# A helical minibinder against a bacterial PadR-family regulator

The binder covered a mostly helical surface of a bacterial transcription regulator, a PadR N-terminal domain-containing protein. Tyrosines and aliphatic side chains lay across this patch, bordered by charged loops and an arginine-bearing strand. The binder, 67 residues long, met it with two helices.

Target sequence: MPPLRDHLPLRPVEFEILLTLAPGERHGYAIIQETESRSQGAIRLETGTLYRALHRLVQEGLVTPIERRPADDGGDERRRYYALTALGRKAAAAEATRMARLVAAARAARLIPAASIP

Starting binder sequence: SRAELLQALSFKAFLQAALKTHVSFFVSEYEKNGGLSPKQEAEYRREMAQMKRYFEEFDREIEEAKQ

The two are predicted to dock like this:
């Protein structure tokens, strides 16, 4: 298994996906919606961008696909959801820590106000 | 190359599962709400058109790689 640092820094889209999956599994359309909502409309992932990133994250072992029936629609169709692996959770946490250090440096350099919250 | 063909086939299969889930989600929203809102309908059409283009491109690339 490759060392964690071989996955850092994450591409921005990869971090967005991992961050969205941190609370629990999601299907792909939910990831698109939640990424847009988190950025207040500034970012909306195109479907192709999303699934190329998801495919790569699965190949790297950071995300795993899950096939299951949704409990709430009464249908027989299985849906593909995505969940973080243990490695994916560690990579997201390390990337968030790296970004937090950069924000702290930016605040110390007065690029952002001390009272500002990213 | 053979590696490129296998990667393209792998991604196409990955996209097919994603398409099924996208369709299933919008069908479920339609049934639950008696229709889609204009915004939801535009989103669905945009997503399906984009996925159709990806599949057509991959089908062409896969066919060319076989020759």
């Amino acid at each position: 298994m490759p060392p964690l640092r071989d996955h850092l820094p994450l591409r921005p889209v990869e971090f967005e996906i991992l961050l969205t999956l941190a609370p629990g599994e999601r299907h792909g359309y939910a990831i698109i919606q939640e990424t847009e909502s988190r950025s207040q409309g500034a970012i909306r992932l195109e479907t192709g961008t999303l699934y190329r990133a998801l495919h790569r994250l699965v190949q790297e072992g950071l995300v795993t696909p899950i096939e299951r029936r949704p409990a709430d629609d009464g249908g027989d169709e299985r849906r593909r959801y995505y969940a973080l692996t243990a490695l994916g959770r560690k990579a997201a946490a390390a990337e968030a820590t790296r970004m937090a250090r950069l924000v702290a440096a930016a605040r110390a350099a007065r690029l952002i106000p001390a009272a500002s919250i990213p | 190359s053979r590696a490129e063909l296998l990667q393209a086939l792998s991604f196409k299969a990955f996209l097919q599962a994603a398409l099924k889930t996208h369709v299933s989600f919008f069908v479920s929203e339609y049934e639950k709400n008696g229709g889609l809102s204009p915004k939801q309908e535009a989103e669905y059409r945009r997503e399906m058109a984009q996925m159709k283009r990806y599949f057509e491109e991959f089908d062409r690339e896969i066919e060319e790689a076989k020759q």

All structures and binding effects described here were computed, and only experiments could confirm them. Each round mutated the reference, meaning the best design up to that point, and was compared with it. Residues belong to the binder unless identified as the target's.

Round 1. A17Y decreased predicted affinity. The small alanine on helix 1 had rested against target R80, on the strand. With tyrosine there, the complex could not be modelled reliably, so crowding by the larger ring was only a possible explanation. The starting design remained the reference.

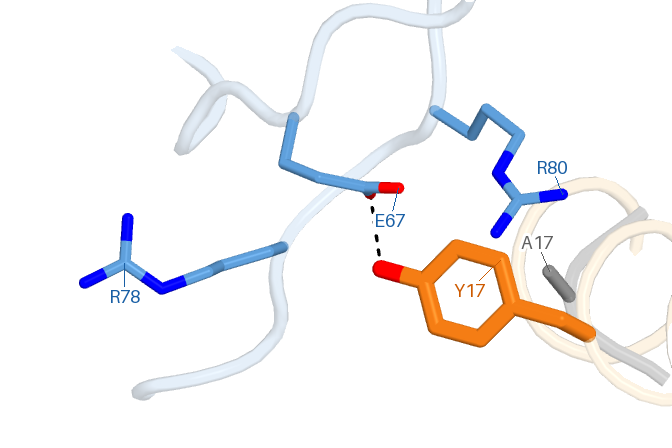
A17Y near target E67, R78 and R80, with the old side chain gray, the new one orange and target residues blue. The close-ups each come from a single predicted structure, whose polar contacts are dashed; only those that persist from model to model count as bonds in the text.

Round 2. E47N, on helix 2, was expected to reduce affinity and was dropped. The glutamate had formed a hydrogen bond with target T47. Asparagine is shorter and uncharged and may have reached this surface less well, but the variant's placement was too uncertain to tell.

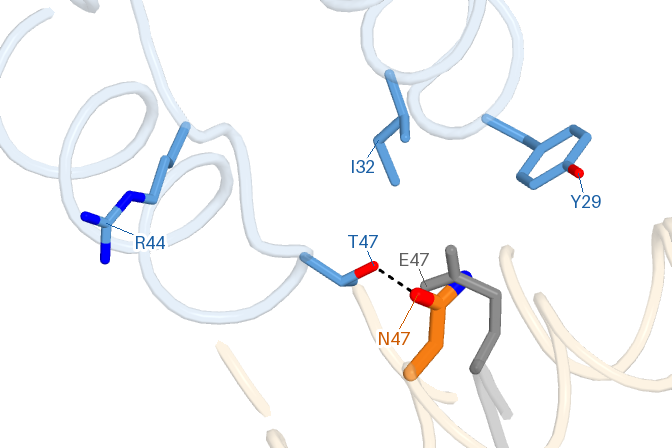
E47N with target Y29, I32, R44 and T47.

Round 3. With E43D, predicted affinity increased greatly. Aspartate, one methylene shorter, kept the hydrogen bond from helix 2 to target Y29 and also settled against that tyrosine. Elsewhere, K39 gained a salt bridge to target E36, and E47 and Q50 packed against target T47 and E46, respectively. A closer fit of helix 2 apparently outweighed the contacts that A17 and S24 lost with the target strand. This variant became the reference.

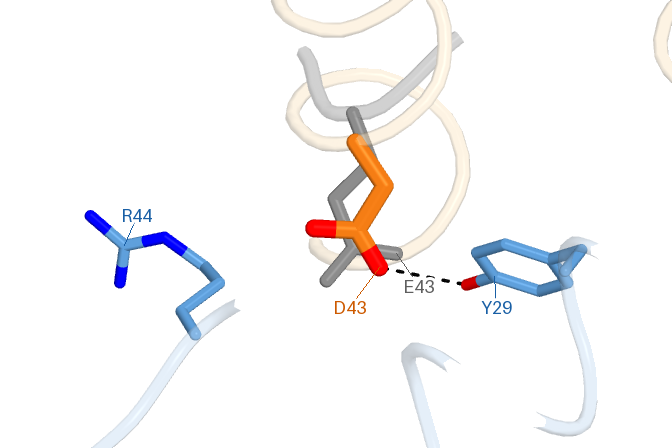
E43D beside target Y29 and R44.

Round 4. F26L sharply decreased predicted affinity. The phenylalanine on helix 1 had lain against target Y29, whereas leucine found no lasting partner. The salt bridge from K39 to target E36 also disappeared. Hydrophobic character alone seemed insufficient without the reach and flat face of the ring, and F26 stayed.

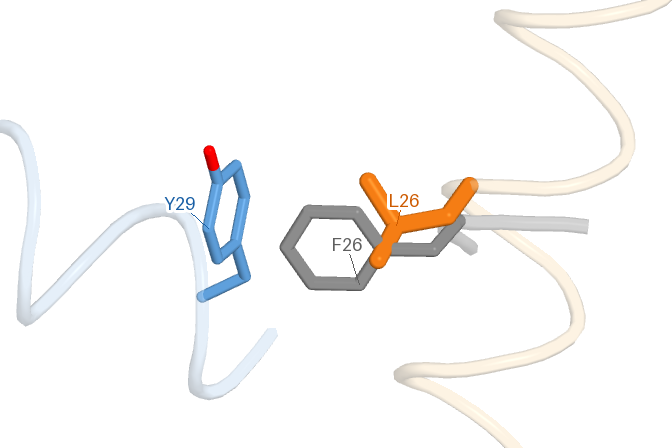
F26L beside target Y29.

Round 5. T21Q left predicted affinity essentially unchanged. Like threonine, glutamine at this helix 1 position touched target R80 and hydrogen-bonded to its backbone, although it gave up packing with target R79. The preserved backbone bond may explain why either polar residue served. The reference kept T21.

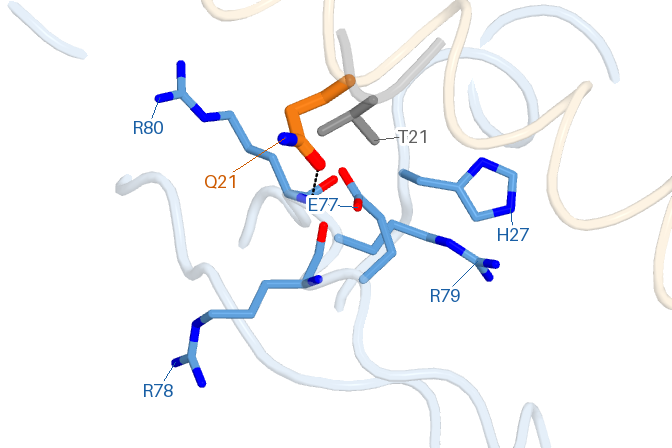
T21Q among target H27, E77, R78, R79 and R80.

Round 6. F26W was expected to reduce affinity substantially and was set aside. Tryptophan lay against target Y29 just as phenylalanine had, so the contacts did not explain the loss. Together with the leucine result, it suggested a site sensitive to the exact size and shape of the side chain.

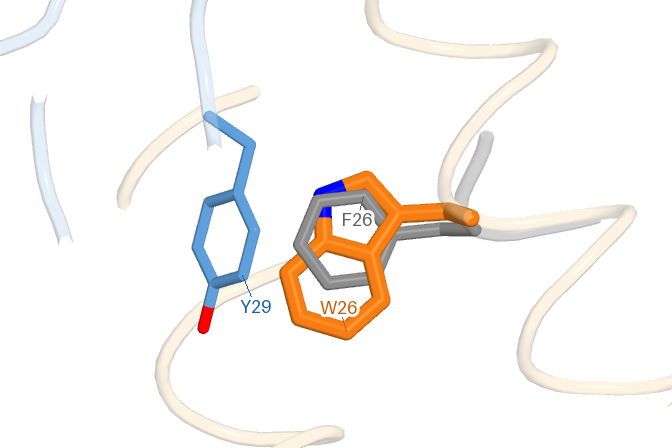
F26W beside target Y29.

Round 7. After D43I, predicted affinity decreased. Aspartate had both touched target Y29 and hydrogen-bonded to it, while isoleucine, whose side chain cannot form hydrogen bonds, leaned against target R44 instead. Binder E29 picked up a bond to target Y29, but Q50 lost its bond to the backbone of target T47, and M51 parted from target Y51. The short carboxylate seemed to seat helix 2 better and was retained.

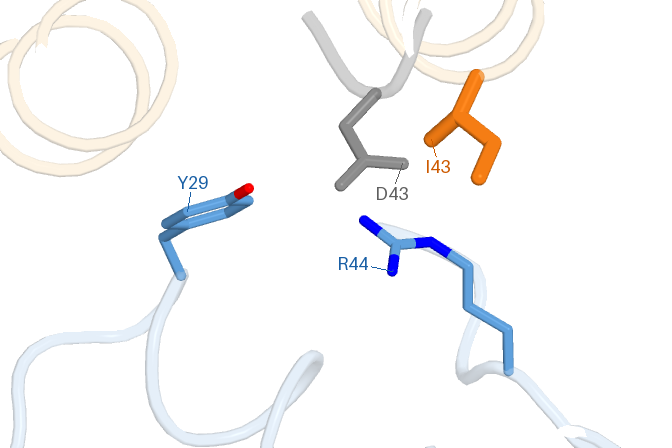
D43I with target Y29 and R44.

Round 8. E47Y lowered predicted affinity. Glutamate had lain across target Y29 and T47, and tyrosine contacted target T47 and Y51 instead. Meanwhile M51 lost contact with target Y51, and F58 with target R52. The bulky ring may have gained its contact at the expense of others along helix 2. The reference was unchanged.

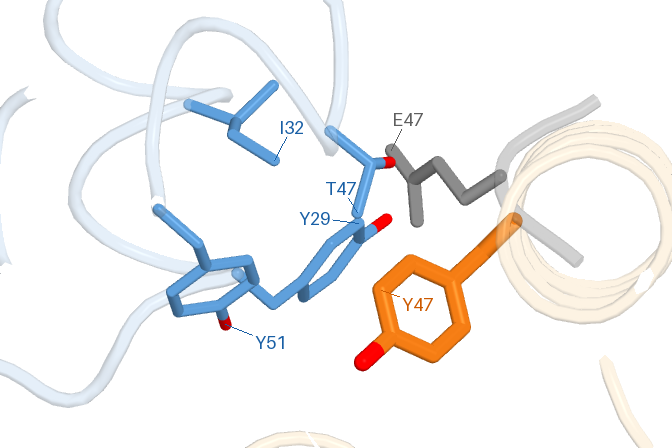
E47Y among target Y29, I32, T47 and Y51.

Round 9. F11R/F25L brought a large decrease in predicted affinity and was discarded. On helix 1, F11 had nestled against target Y51, R52 and H55, and F25 against target H27, Y29 and R79. No dependable bound arrangement emerged for the variant. Removing both rings plausibly weakened packing at well-separated sites, but neither mutation could be blamed individually.

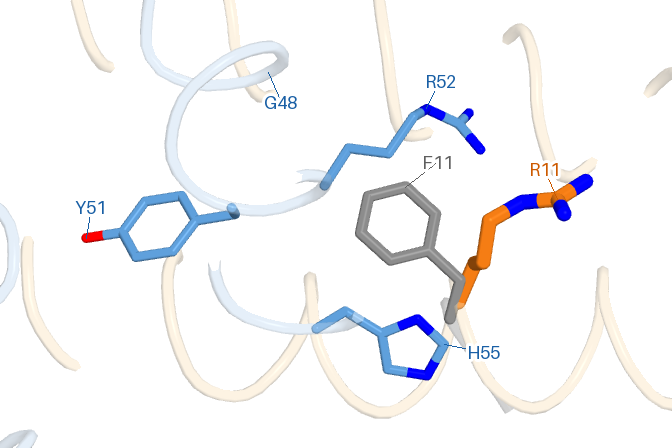
F11R, with the variant laid onto the earlier design's pose, near target G48, Y51, R52 and H55.

Round 10. F11S was expected to reduce affinity. Serine formed a hydrogen bond to target H55 but surrendered the ring's broad contact with target Y51, R52 and H55. Nearby, Q7 lost its bond to target Q59, and F14 its contact with target Y51. A small polar group appeared to be a poor exchange for an aromatic surface, so F11 remained.

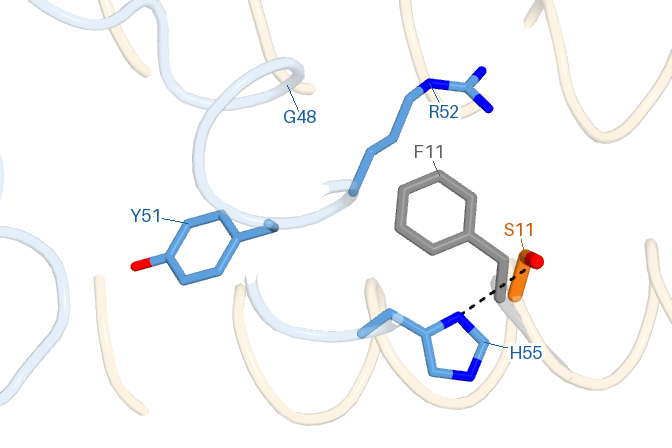
F11S with target G48, Y51, R52 and H55.

Round 11. V27R/Y54E was expected to enhance affinity, and both mutations were carried forward. Valine on helix 1 had made no persistent contact, whereas the longer arginine formed a salt bridge with target E77 in a loop. On helix 2, glutamate preserved tyrosine's contact with target G48 and added a salt bridge to target R52. A17 and S24 regained their strand contacts, though H22 lost its hydrogen bond to target Y51. Complementary charges probably helped, but the share of each mutation was unresolved.

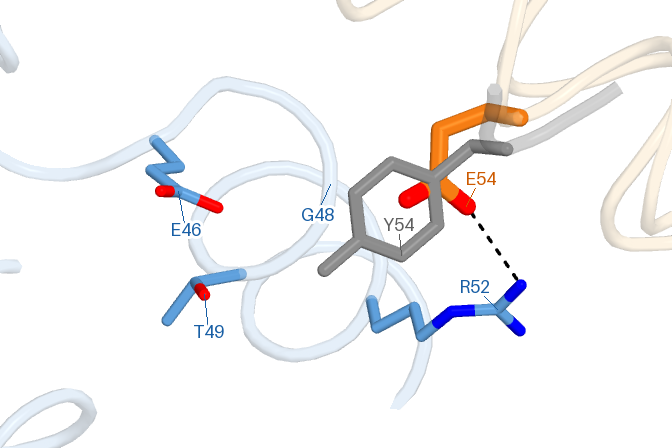
Y54E near target E46, G48, T49 and R52.

Round 12. A17I/F25W made no appreciable difference to predicted affinity. Isoleucine touched target R80 as alanine had. Tryptophan maintained phenylalanine's packing with target H27, Y29 and R79 and added a hydrogen bond to that histidine. Both larger residues may have been tolerated, or their effects may have cancelled. Neither was adopted.

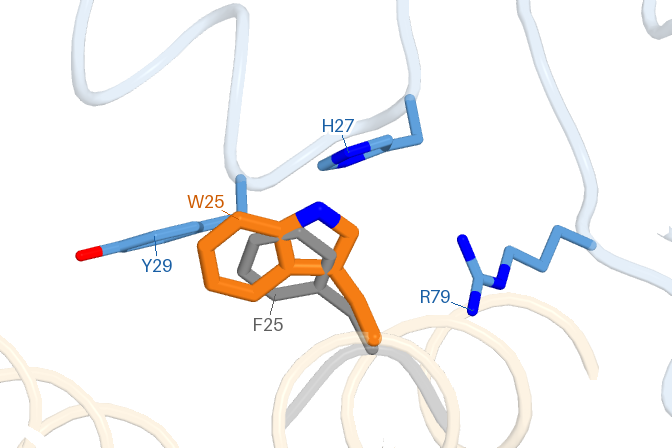
F25W among target H27, Y29 and R79.

Round 13. F58V increased predicted affinity and joined the reference. By this stage the phenylalanine on helix 2 had no consistent contact with the target, and valine only grazed target R52, so direct contacts did not account for the gain. One possibility was that a smaller side chain left that arginine more room to meet the binder's glutamates.

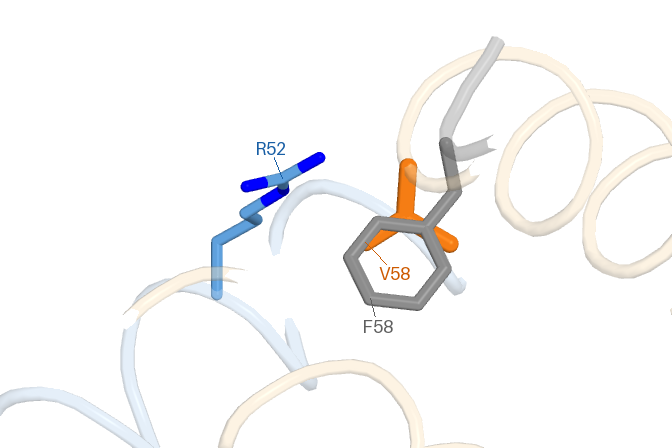
F58V beside target R52.

Round 14. With F11Y/F25D, predicted affinity decreased, and the reference stood. Tyrosine preserved the contacts of F11 with target Y51, R52 and H55. Aspartate hydrogen-bonded to target H27 and formed a salt bridge with target R79, but lacked the contact F25 had made with target Y29. That lost packing, or the cost of stripping water from a carboxylate, could explain the result, although the new hydroxyl at position 11 might also have contributed.

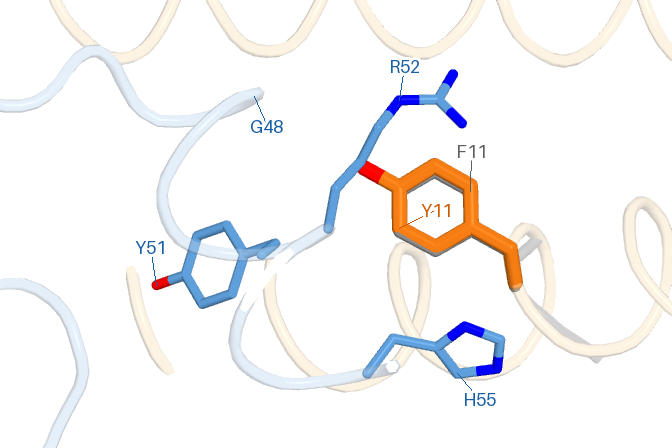
F11Y with target G48, Y51, R52 and H55.

Round 15. A18W/V58E was expected to reduce affinity greatly and was not kept. Alanine on helix 1 had touched only target Y51, while tryptophan also reached target G28, I32, L50, L54 and Y82. Glutamate replaced valine's glancing contact with target R52 by a salt bridge. However, the binder shifted: F14 left target V58, T21 lost its bond to the backbone of target R80, and the S24 backbone lost its bond to target R79. The large indole may have wedged helix 1 out of place, though it was not tested alone.

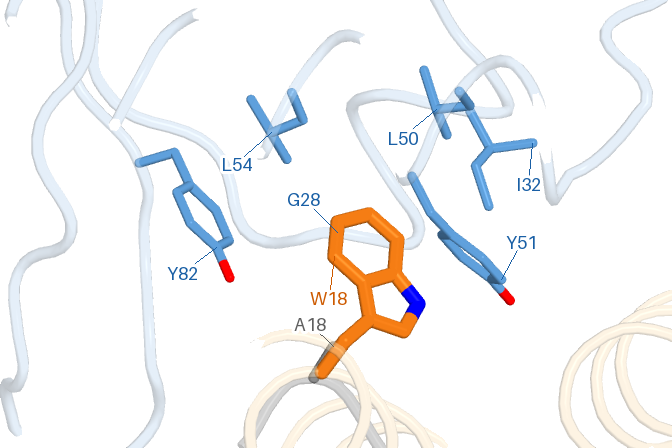
A18W among target G28, I32, L50, Y51, L54 and Y82.

Round 16. Under A18G/E47I, predicted affinity stayed about level. Glycine retained only a trace of alanine's contact with target Y51, while H22 gained packing and a hydrogen bond with that tyrosine. Isoleucine kept glutamate's contact with target Y29 and exchanged target T47 for target I32, but the salt bridges from E47 and D43 to target R44 vanished. Gains and losses may have balanced, and the pair was not carried forward.

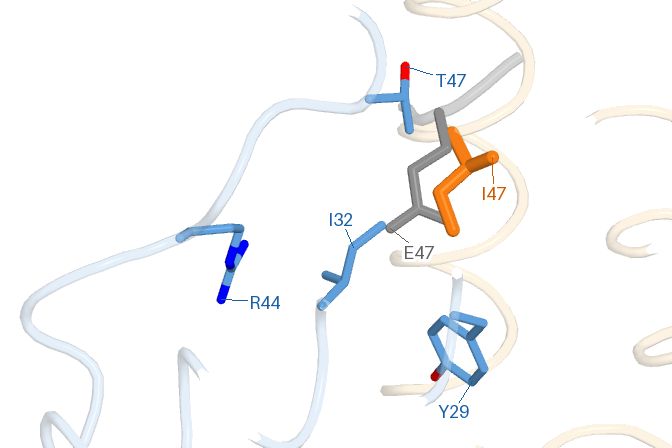
E47I with target Y29, I32, R44 and T47.

Round 17. A18K caused a steep decrease in predicted affinity, leaving the reference as it was. Alanine had fitted against target Y51, but the lysine variant could not be placed with any certainty. A long, charged chain was probably hard to bury here, consistent with the glycine and tryptophan variants in suggesting limited room.

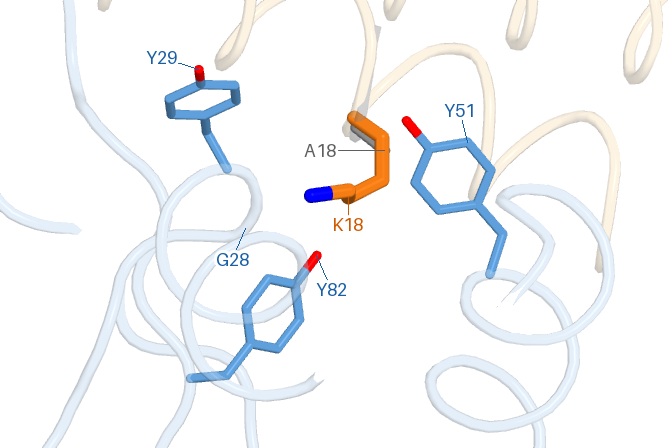
A18K near target G28, Y29, Y51 and Y82.

The best design overall was the reference established in round 13, carrying V27R/E43D/Y54E/F58V. Its predicted affinity was far greater than that of the starting design, and its interface was modelled with confidence.

Final binder sequence: SRAELLQALSFKAFLQAALKTHVSFFRSEYEKNGGLSPKQEADYRREMAQMKREFEEVDREIEEAKQ

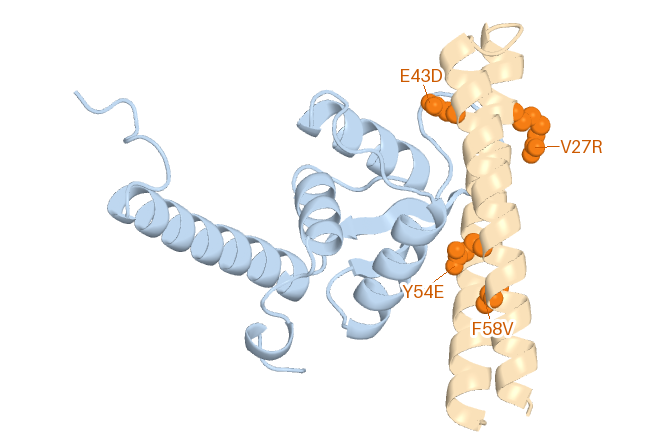
The final complex, with the target pale blue, the binder pale orange and side chains that differ from the start as orange spheres.

On helix 1, the predictions favored aromatic side chains around a small central residue. F11 covered target Y51, R52 and H55, while F25 and F26 met target Y29. Position 26 preferred phenylalanine to both leucine and tryptophan, whereas position 25 accepted tryptophan in a paired change. Between these rings, a small residue suited position 18, and either threonine or glutamine at position 21 could bond to the backbone of target R80. F14 lay against target L54, H55, V58 and Y82 but was never varied.

On helix 2, the predictions favored a short aspartate at position 43, facing target Y29 and R44, and valine over phenylalanine at position 58. Glutamate did better than asparagine or tyrosine at position 47, although isoleucine was tolerated alongside A18G. At the edges, R27 and E54 were favored as a pair, opposite target E77 and R52. The changes to avoid, by these predictions, were bulk at position 18, tyrosine at position 17, and trading the contacting rings of helix 1 for small polar or charged groups, even when those offered new hydrogen bonds or salt bridges.